The target was the YfcL protein from Marinomonas.

Target sequence: MTLNFSERADQLTDQLRIIEHESHDSDELFYCAYILGLLGLHSSVEGDGSLTFDQYFYNELQATISAENLTEEDRAAINTLWKKVTT

Starting nanobody (numbered sequentially, not by an antibody scheme): EVQLLESGGGEVQPGGSLRLSCAASGFIRGISLWSWYRQAPGKQREWVSTILSPGSIQYAESVKGRFTISRDNAKNTLYLQMSSLRAEDTAVYYCAKEILVVIYRGGEWVAYWGQGTLVTVKP

Predicted complex (target, then binder):
């Protein structure tokens, strides 16, 4: 039922690349690249069964965007994009 | 435009401890990977540890359990707490910061390096 971490990361990557391909907005392209880059960094992580990949990655995404020099608008937009691809 | 400055190196007895710091300056927008590398005289530069977030830390096997990497985002500073130091830990320690730079479709990783700080573990 639950995809393993690499399978789910690949699925999300494919969805984000479609959005990236069709986008003409430089900010949206940055947000896509942000999540795609972070997905690449975490795609080889194996879960222990306690969390889905989406739960695991969301936690890492929050830690990352809070730690980086981003505006609140950037953080909100990144989270909106994440929600869009994980529906 | 990112500059990195390491500090905290010095001489220490075997079994001793040191804390290295790496202060970053300049504008940084994106995902940052912070790493420590080290280079002993006459040897190739060796990866030591990388941190993305408190939950995403990796260590070289040779330092696991002895070294702790951390970052202080408010100070834009990376740390390496070293304990149980051994003679083979003697090296110049380099801080590196890799930043995802978004240009068009996808991104590029750009690396910035510090000048190094010398750690000497006396025999």

Every structure and binding outcome below was computed, and nothing was measured.

## Candidate 1: p.Leu52Ser

The binder bearing p.Leu52Ser was predicted to engage the target less tightly than the running best, at this point the starting design. This CDR2 mutation traded a hydrophobic side chain for a small polar one. Neither design could be placed reliably on the target, so no contact explained the drop.

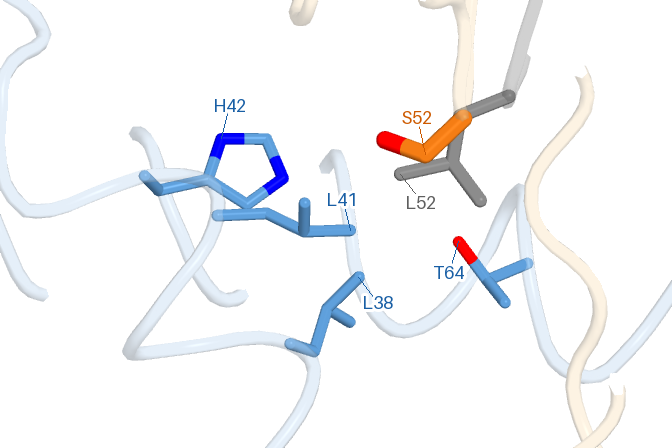
The p.Leu52Ser mutation, with the old side chain in gray, the new one in orange, and target Leu38, Leu41, His42 and Thr64 in blue. Only one of the repeated predictions is pictured each time, with dashes for its possible hydrogen bonds; the text follows the consensus of the predictions, so the two can differ.

## Candidate 2: p.Ile28Val/p.Gly30Tyr

By the model's reckoning, the p.Ile28Val/p.Gly30Tyr variant was a weaker binder than the running best. In CDR1, one side chain was trimmed and a flexible glycine gave way to a bulky aromatic. The binding mode remained uncertain, and neither mutation could be singled out.

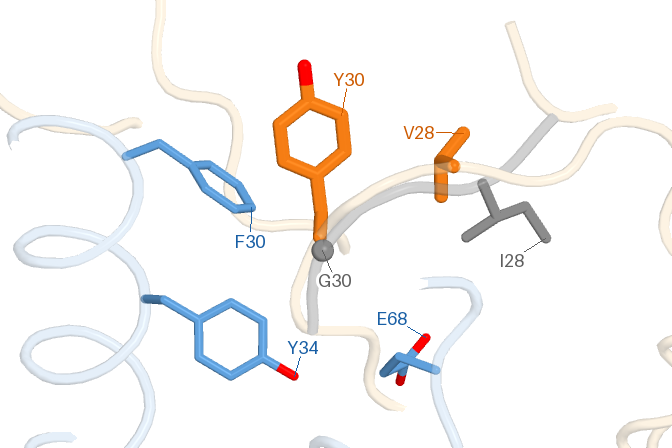
The p.Ile28Val/p.Gly30Tyr pair with target Phe30, Tyr34 and Glu68.

## Candidate 3: p.Arg29Leu/p.Ser56Glu

For p.Arg29Leu/p.Ser56Glu, the computed call was worse than the running best. The pair removed a positive charge from CDR1 and added a negative one to CDR2. That may have suited this acidic target poorly, but there was no dependable structure to check the idea against.

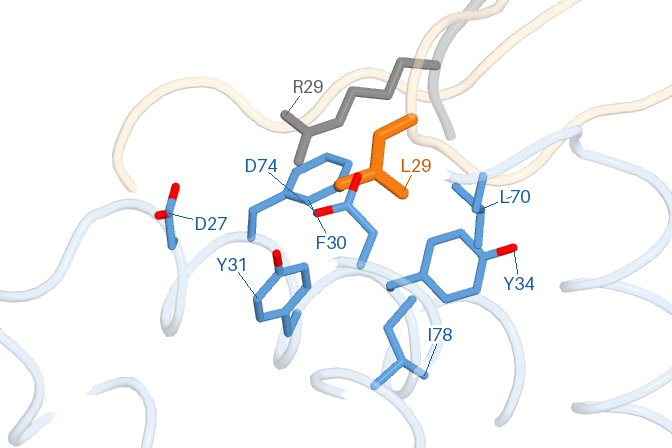
The p.Arg29Leu mutation with target residues including Asp27, Phe30, Leu70 and Asp74.

## Candidate 4: p.Arg105Phe

With p.Arg105Phe, the binder was predicted to be about on par with the running best. An aromatic ring in place of this CDR3 arginine still left the binding mode unresolved, and the starting design stayed in place.

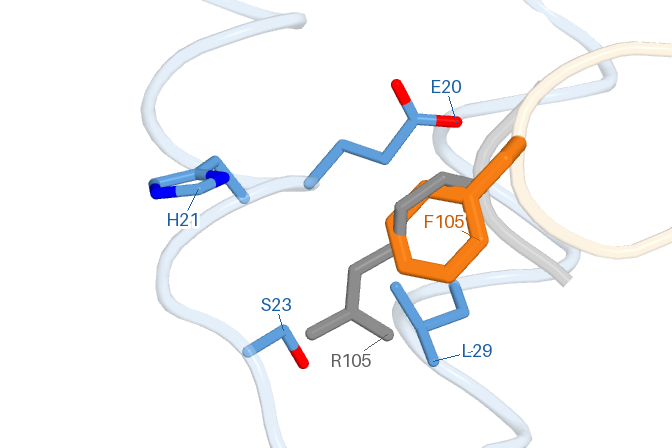
The p.Arg105Phe mutation with target Glu20, His21, Ser23 and Leu29.

## Candidate 5: p.Val102Pro

Carrying p.Val102Pro, the modelled complex appeared far more stable than the running best. The nanobody now took up a well-defined position, with its CDR3 Pro102 resting against target Phe30, Ala33 and Tyr34. Proline restricts the backbone and offers a compact ring that sits well against aromatics, so it plausibly both shaped the loop and fitted this helical patch. This became the running best.

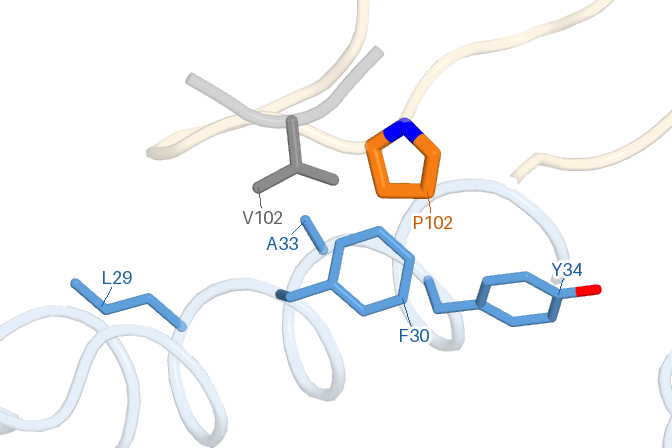
The p.Val102Pro mutation with target Leu29, Phe30, Ala33 and Tyr34.

## Candidate 6: p.Ser32His

The binder bearing p.Ser32His was predicted to hold the target far less tightly than the running best. In CDR1, Ser32 had hydrogen-bonded to target Glu68 through both backbone and hydroxyl. Histidine kept the backbone bond, but its ring merely leaned on the glutamate, and binder Gly30 lost its backbone hydrogen bond to target Tyr34. The larger side chain probably displaced a closely fitted loop.

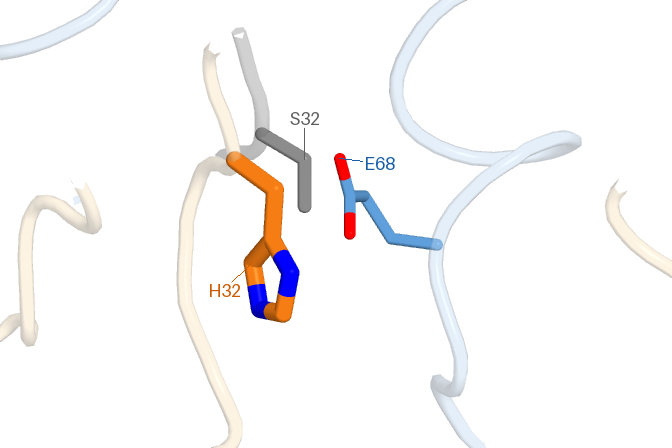
The p.Ser32His mutation with target Glu68.

## Candidate 7: p.Pro102Tyr

The model rated the p.Pro102Tyr variant a far weaker binder than the running best. Proline had nestled against target Phe30, Ala33 and Tyr34, whereas tyrosine left no reliable binding mode. Hydrophobic surface alone was apparently insufficient here: tyrosine is much bulkier and lacks proline's backbone restraint.

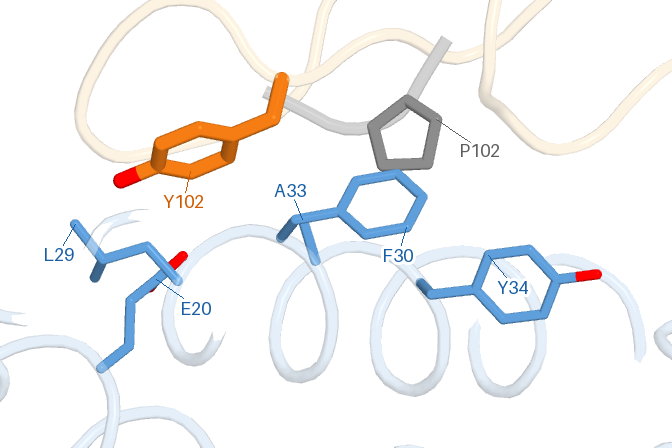
The p.Pro102Tyr mutation with target Glu20, Leu29, Phe30, Ala33 and Tyr34.

## Candidate 8: p.Gly30His

The prediction for p.Gly30His came out far worse than the running best. The backbone of CDR1 Gly30 had hydrogen-bonded to target Tyr34, but with histidine the binder could no longer be placed with confidence. That close approach may depend on glycine's small size or unusual backbone freedom.

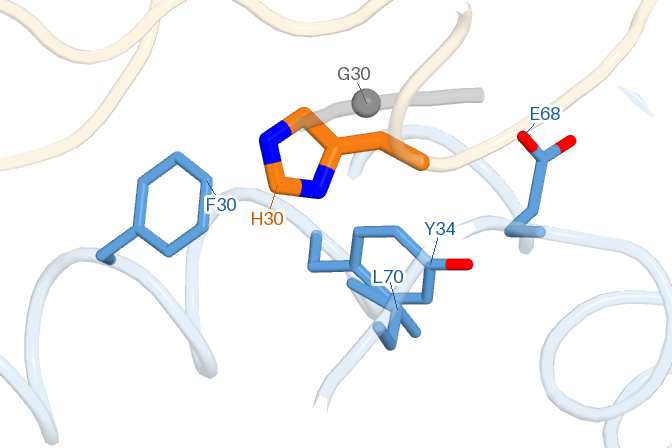
The p.Gly30His mutation with target Phe30, Tyr34, Glu68 and Leu70.

## Candidate 9: p.Tyr104Gly/p.Gly107Arg

With p.Tyr104Gly/p.Gly107Arg in CDR3, the nanobody was expected to bind better than the running best. Binder Tyr104 had lain against target Glu20 and Leu29, while glycine only grazed Leu29. Binder position 107, previously without a lasting contact, now formed a salt bridge to target Glu20 and pressed against Ala33 and Leu36.

Binder Arg105 also rearranged, exchanging its own backbone bond to target Glu20 for hydrogen bonds to the target backbone at Glu20 and Ser23, plus packing against Glu20. Removing the ring may have made room for its neighbours, though the two mutations were not tested separately. Both were carried forward.

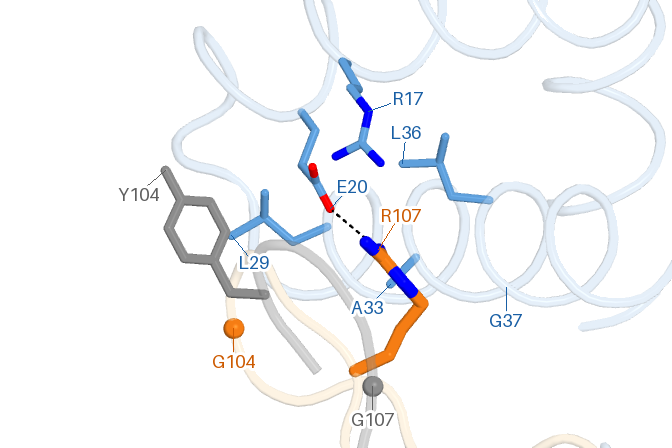
The p.Tyr104Gly/p.Gly107Arg pair with target residues including Glu20, Leu29, Ala33 and Leu36.

## Candidate 10: p.Pro102Val/p.Arg107Ser

With p.Pro102Val/p.Arg107Ser, the predicted complex looked far less stable than the running best. Valine retained only target Phe30 among proline's partners, and serine brushed target Ala33 without arginine's salt bridge. CDR1 suffered too, as binder Gly30 and Ile31 let go of target Tyr34 and Thr64, respectively. New contacts, including a salt bridge from binder Arg71 to target Glu68, did not compensate. This pair alone could not apportion the blame.

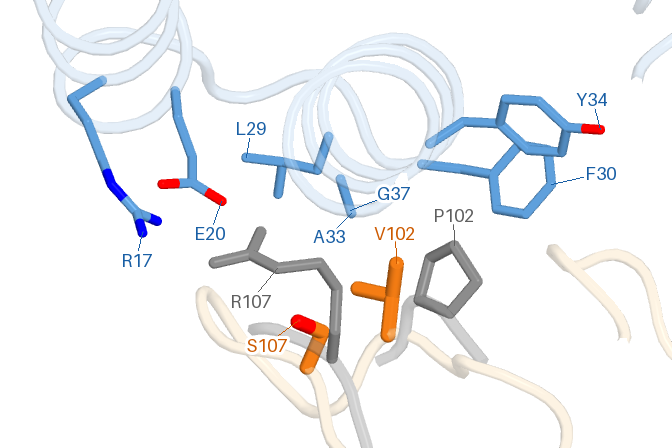
The p.Pro102Val/p.Arg107Ser pair with target residues including Glu20, Phe30, Ala33 and Tyr34.

## Candidate 11: p.Pro102Val

The binder bearing only p.Pro102Val was computed to engage the target far less tightly than the running best. Valine reached target Phe30 and Ala33 but missed Tyr34. Despite some gains elsewhere, binder Arg29, Gly30 and Ile31 lost their respective contacts with target Leu70, Tyr34 and Thr64. Losing proline was thus enough for a large drop, suggesting that it also helped seat CDR1.

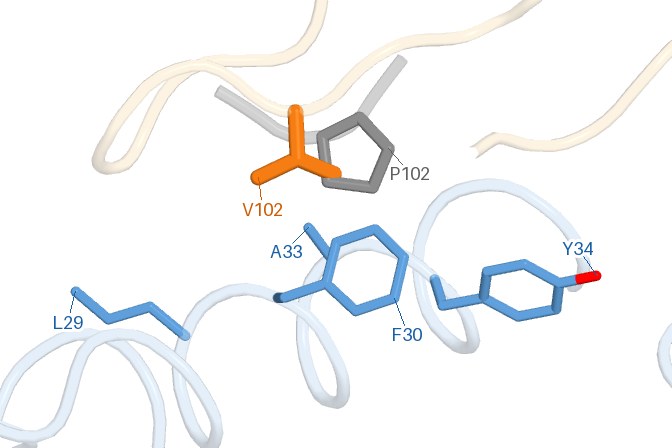
The p.Pro102Val mutation with target Leu29, Phe30, Ala33 and Tyr34.

## Candidate 12: p.Phe27Tyr

By the model's estimate, the p.Phe27Tyr variant was about as good a binder as the running best. Either ring at this CDR1 position lay against target Asn69, and the added hydroxyl found no partner on the target. The binder kept Phe27.

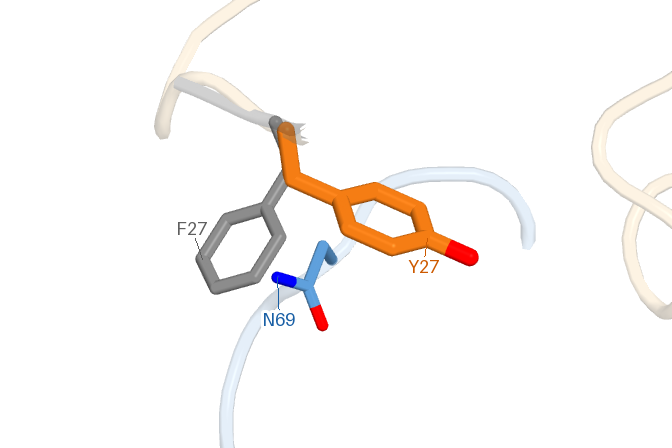
The p.Phe27Tyr mutation with target Asn69.

## Candidate 13: p.Ile31Met

For p.Ile31Met, the predicted verdict was worse than the running best. In CDR1, methionine preserved isoleucine's contacts with target Tyr34, Gly37, Leu38 and Thr64, and added Leu41. Other contacts appeared too, including a salt bridge from binder Arg29 to target Asp27.

However, binder Gly30 and Ser53 lost their hydrogen bonds to target Tyr34 and Glu60, and binder Pro102 came off target Ala33. The longer, more flexible side chain seemed to gain reach at the expense of the surrounding fit.

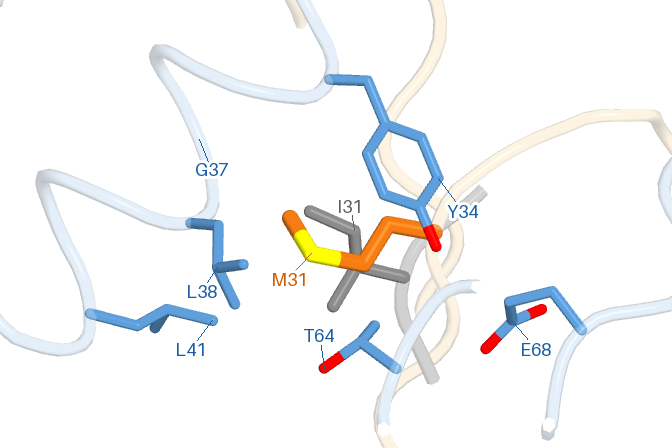
The p.Ile31Met mutation with target residues including Tyr34, Gly37, Leu38, Leu41 and Thr64.

## Candidate 14: p.Leu100Arg/p.Arg107Val

Putting p.Leu100Arg/p.Arg107Val into CDR3 gave a far poorer predicted binder than the running best. Binder Leu100 had covered target Gly37, and binder Arg107 had reached target Glu20, Ala33 and Leu36. Afterwards, no trustworthy arrangement remained. Placing a charge on a nonpolar helix face, shortening position 107, or both could have been responsible.

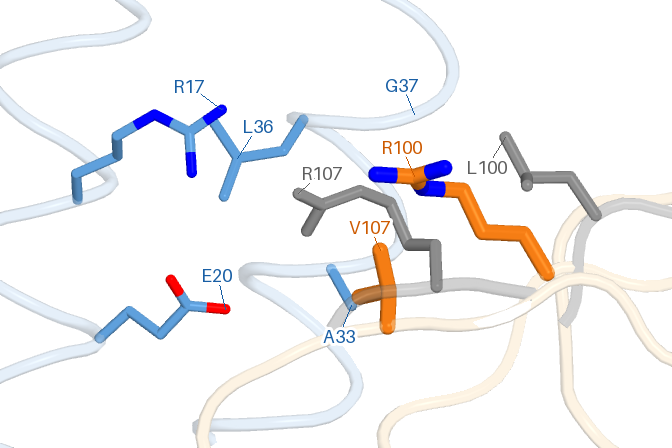
The p.Leu100Arg/p.Arg107Val pair with target Arg17, Glu20, Ala33, Leu36 and Gly37.

## Candidate 15: p.Ser32Tyr/p.Arg105Val

Carrying p.Ser32Tyr/p.Arg105Val, the computed complex appeared far less stable than the running best. CDR1 lost the small serine that had bonded to target Glu68, and CDR3 lost the arginine that had bonded to the target backbone at Glu20 and Ser23. Tyrosine may have crowded its site, and valine's side chain cannot donate hydrogen bonds. With the binding mode now uncertain, neither could be held solely responsible.

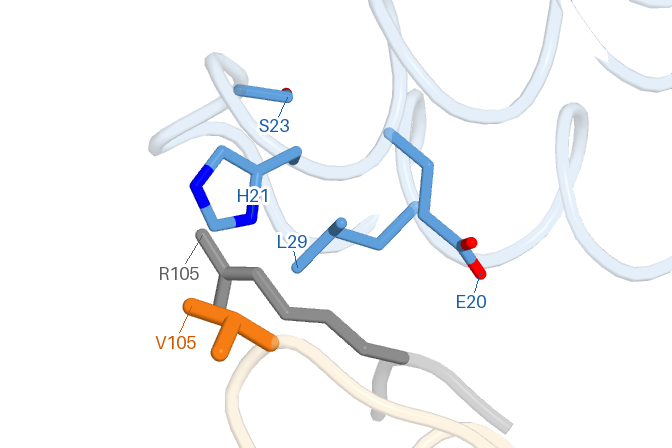
The p.Arg105Val mutation with target Glu20, His21, Ser23 and Leu29.

## Candidate 16: p.Arg29Asn

The binder bearing p.Arg29Asn was predicted to grip the target less tightly than the running best. Asparagine at this CDR1 position still touched target Phe30 and Leu70, but arginine's salt bridge to target Asp74 was gone. The shorter, neutral side chain most likely paid for that missing charge pair.

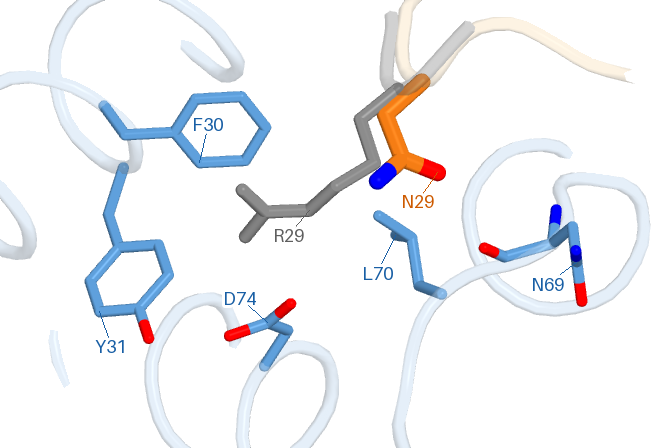
The p.Arg29Asn mutation with target residues including Phe30, Leu70 and Asp74.

## Candidate 17: p.Ile31Trp

The model judged the p.Ile31Trp variant a far weaker binder than the running best. Isoleucine had fitted among target Tyr34, Gly37, Leu38 and Thr64, while tryptophan yielded no convincing placement. Together with the methionine result, this suggested a hydrophobic site with limited room.

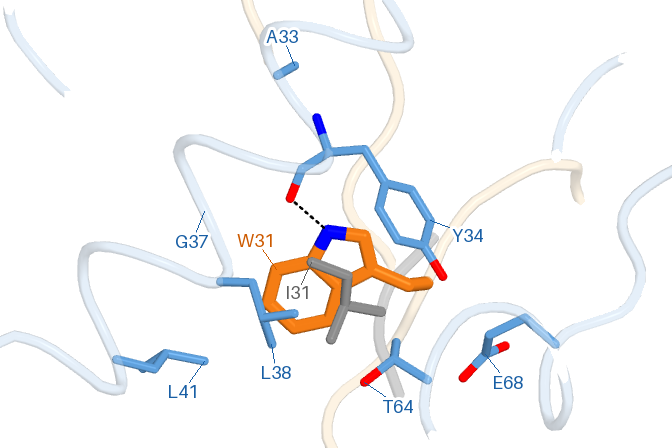
The p.Ile31Trp mutation with target residues including Tyr34, Gly37, Leu38 and Thr64.

## Candidate 18: p.Phe27Asn

The computed call on p.Phe27Asn was worse than the running best. Asparagine still met target Asn69, but binder Gly30 lost its bond to target Tyr34 and binder Ile31 slipped off target Thr64. Since tyrosine had been tolerated, an aromatic ring here probably helped support the shape of CDR1.

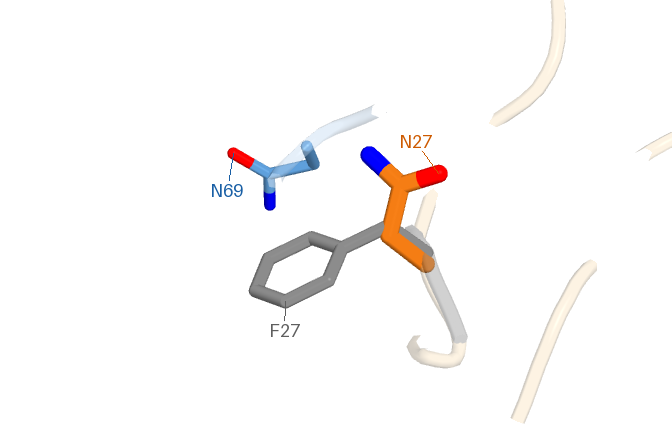
The p.Phe27Asn mutation with target Asn69.

## Candidate 19: p.Arg107Gln

With p.Arg107Gln, the nanobody was predicted to be a better binder than the running best. This CDR3 mutation gave up the salt bridge to target Glu20 and the contact with Leu36. Glutamine instead hydrogen-bonded to the backbone of target Ala33 and lay against Ala33 and Gly37, while binder Ile31 and Leu100 both reached target Leu41. A shorter, neutral amide may have let the loops settle closer to the helix, outweighing the lost charge pair. The mutation was kept.

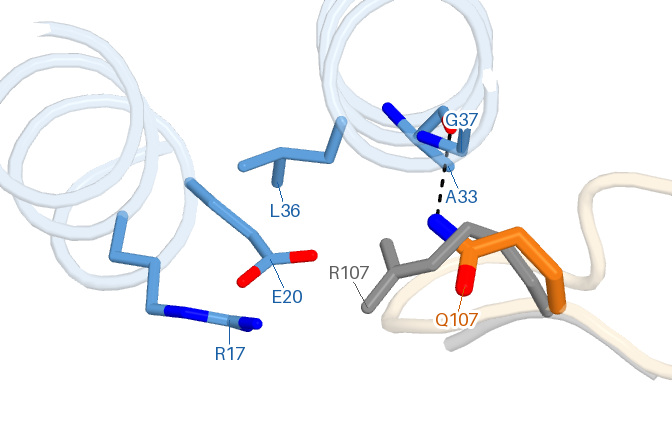
The p.Arg107Gln mutation with target Arg17, Glu20, Ala33, Leu36 and Gly37.

## The resulting design

Candidate 19 was the best overall, with far better predicted binding than the start, from which it differed by p.Val102Pro/p.Tyr104Gly/p.Gly107Gln.

Final sequence: EVQLLESGGGEVQPGGSLRLSCAASGFIRGISLWSWYRQAPGKQREWVSTILSPGSIQYAESVKGRFTISRDNAKNTLYLQMSSLRAEDTAVYYCAKEILVPIGRGQEWVAYWGQGTLVTVKP

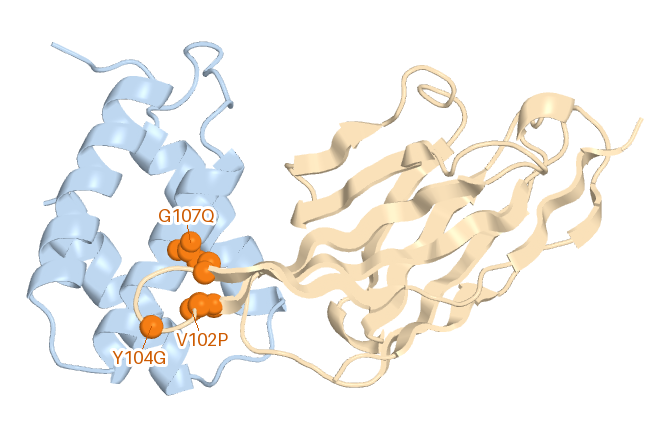
The whole final complex, with the target in pale blue, the binder in pale orange, and side chains that differ from the start as orange spheres.

## What the predictions favored

The predictions favored a binder that fitted CDR1 and CDR3 closely against the target's largely nonpolar helical surface from Phe30 to Leu41. In the binder's CDR3, Pro102 was the clearest preference, far ahead of valine or tyrosine. Gln107, bonding to the target backbone, was preferred over a salt-bridging arginine. Binder Leu100 supplied hydrophobic packing and Arg105 supplied hydrogen bonds, although neither they nor Gly104 were tested alone once the binding mode was defined.

In the binder's CDR1, the favored pattern was an aromatic at 27, arginine at 29 to pair with target Asp74, glycine at 30, isoleucine at 31, and a small serine at 32 to bond with target Glu68. Around this core, binder Ser53 and Ser56 hydrogen-bonded to target Glu60, binder Leu52 rested on target His42, and binder Leu33 and Trp109 covered target Leu41.

The changes to avoid, on these predictions, were replacing the binder's Pro102, enlarging or lengthening its side chains at 30 to 32, and removing its ring at 27 or its charge at 29. Extra contacts, even salt bridges, did not pay when they came at the cost of the close fit around target Tyr34.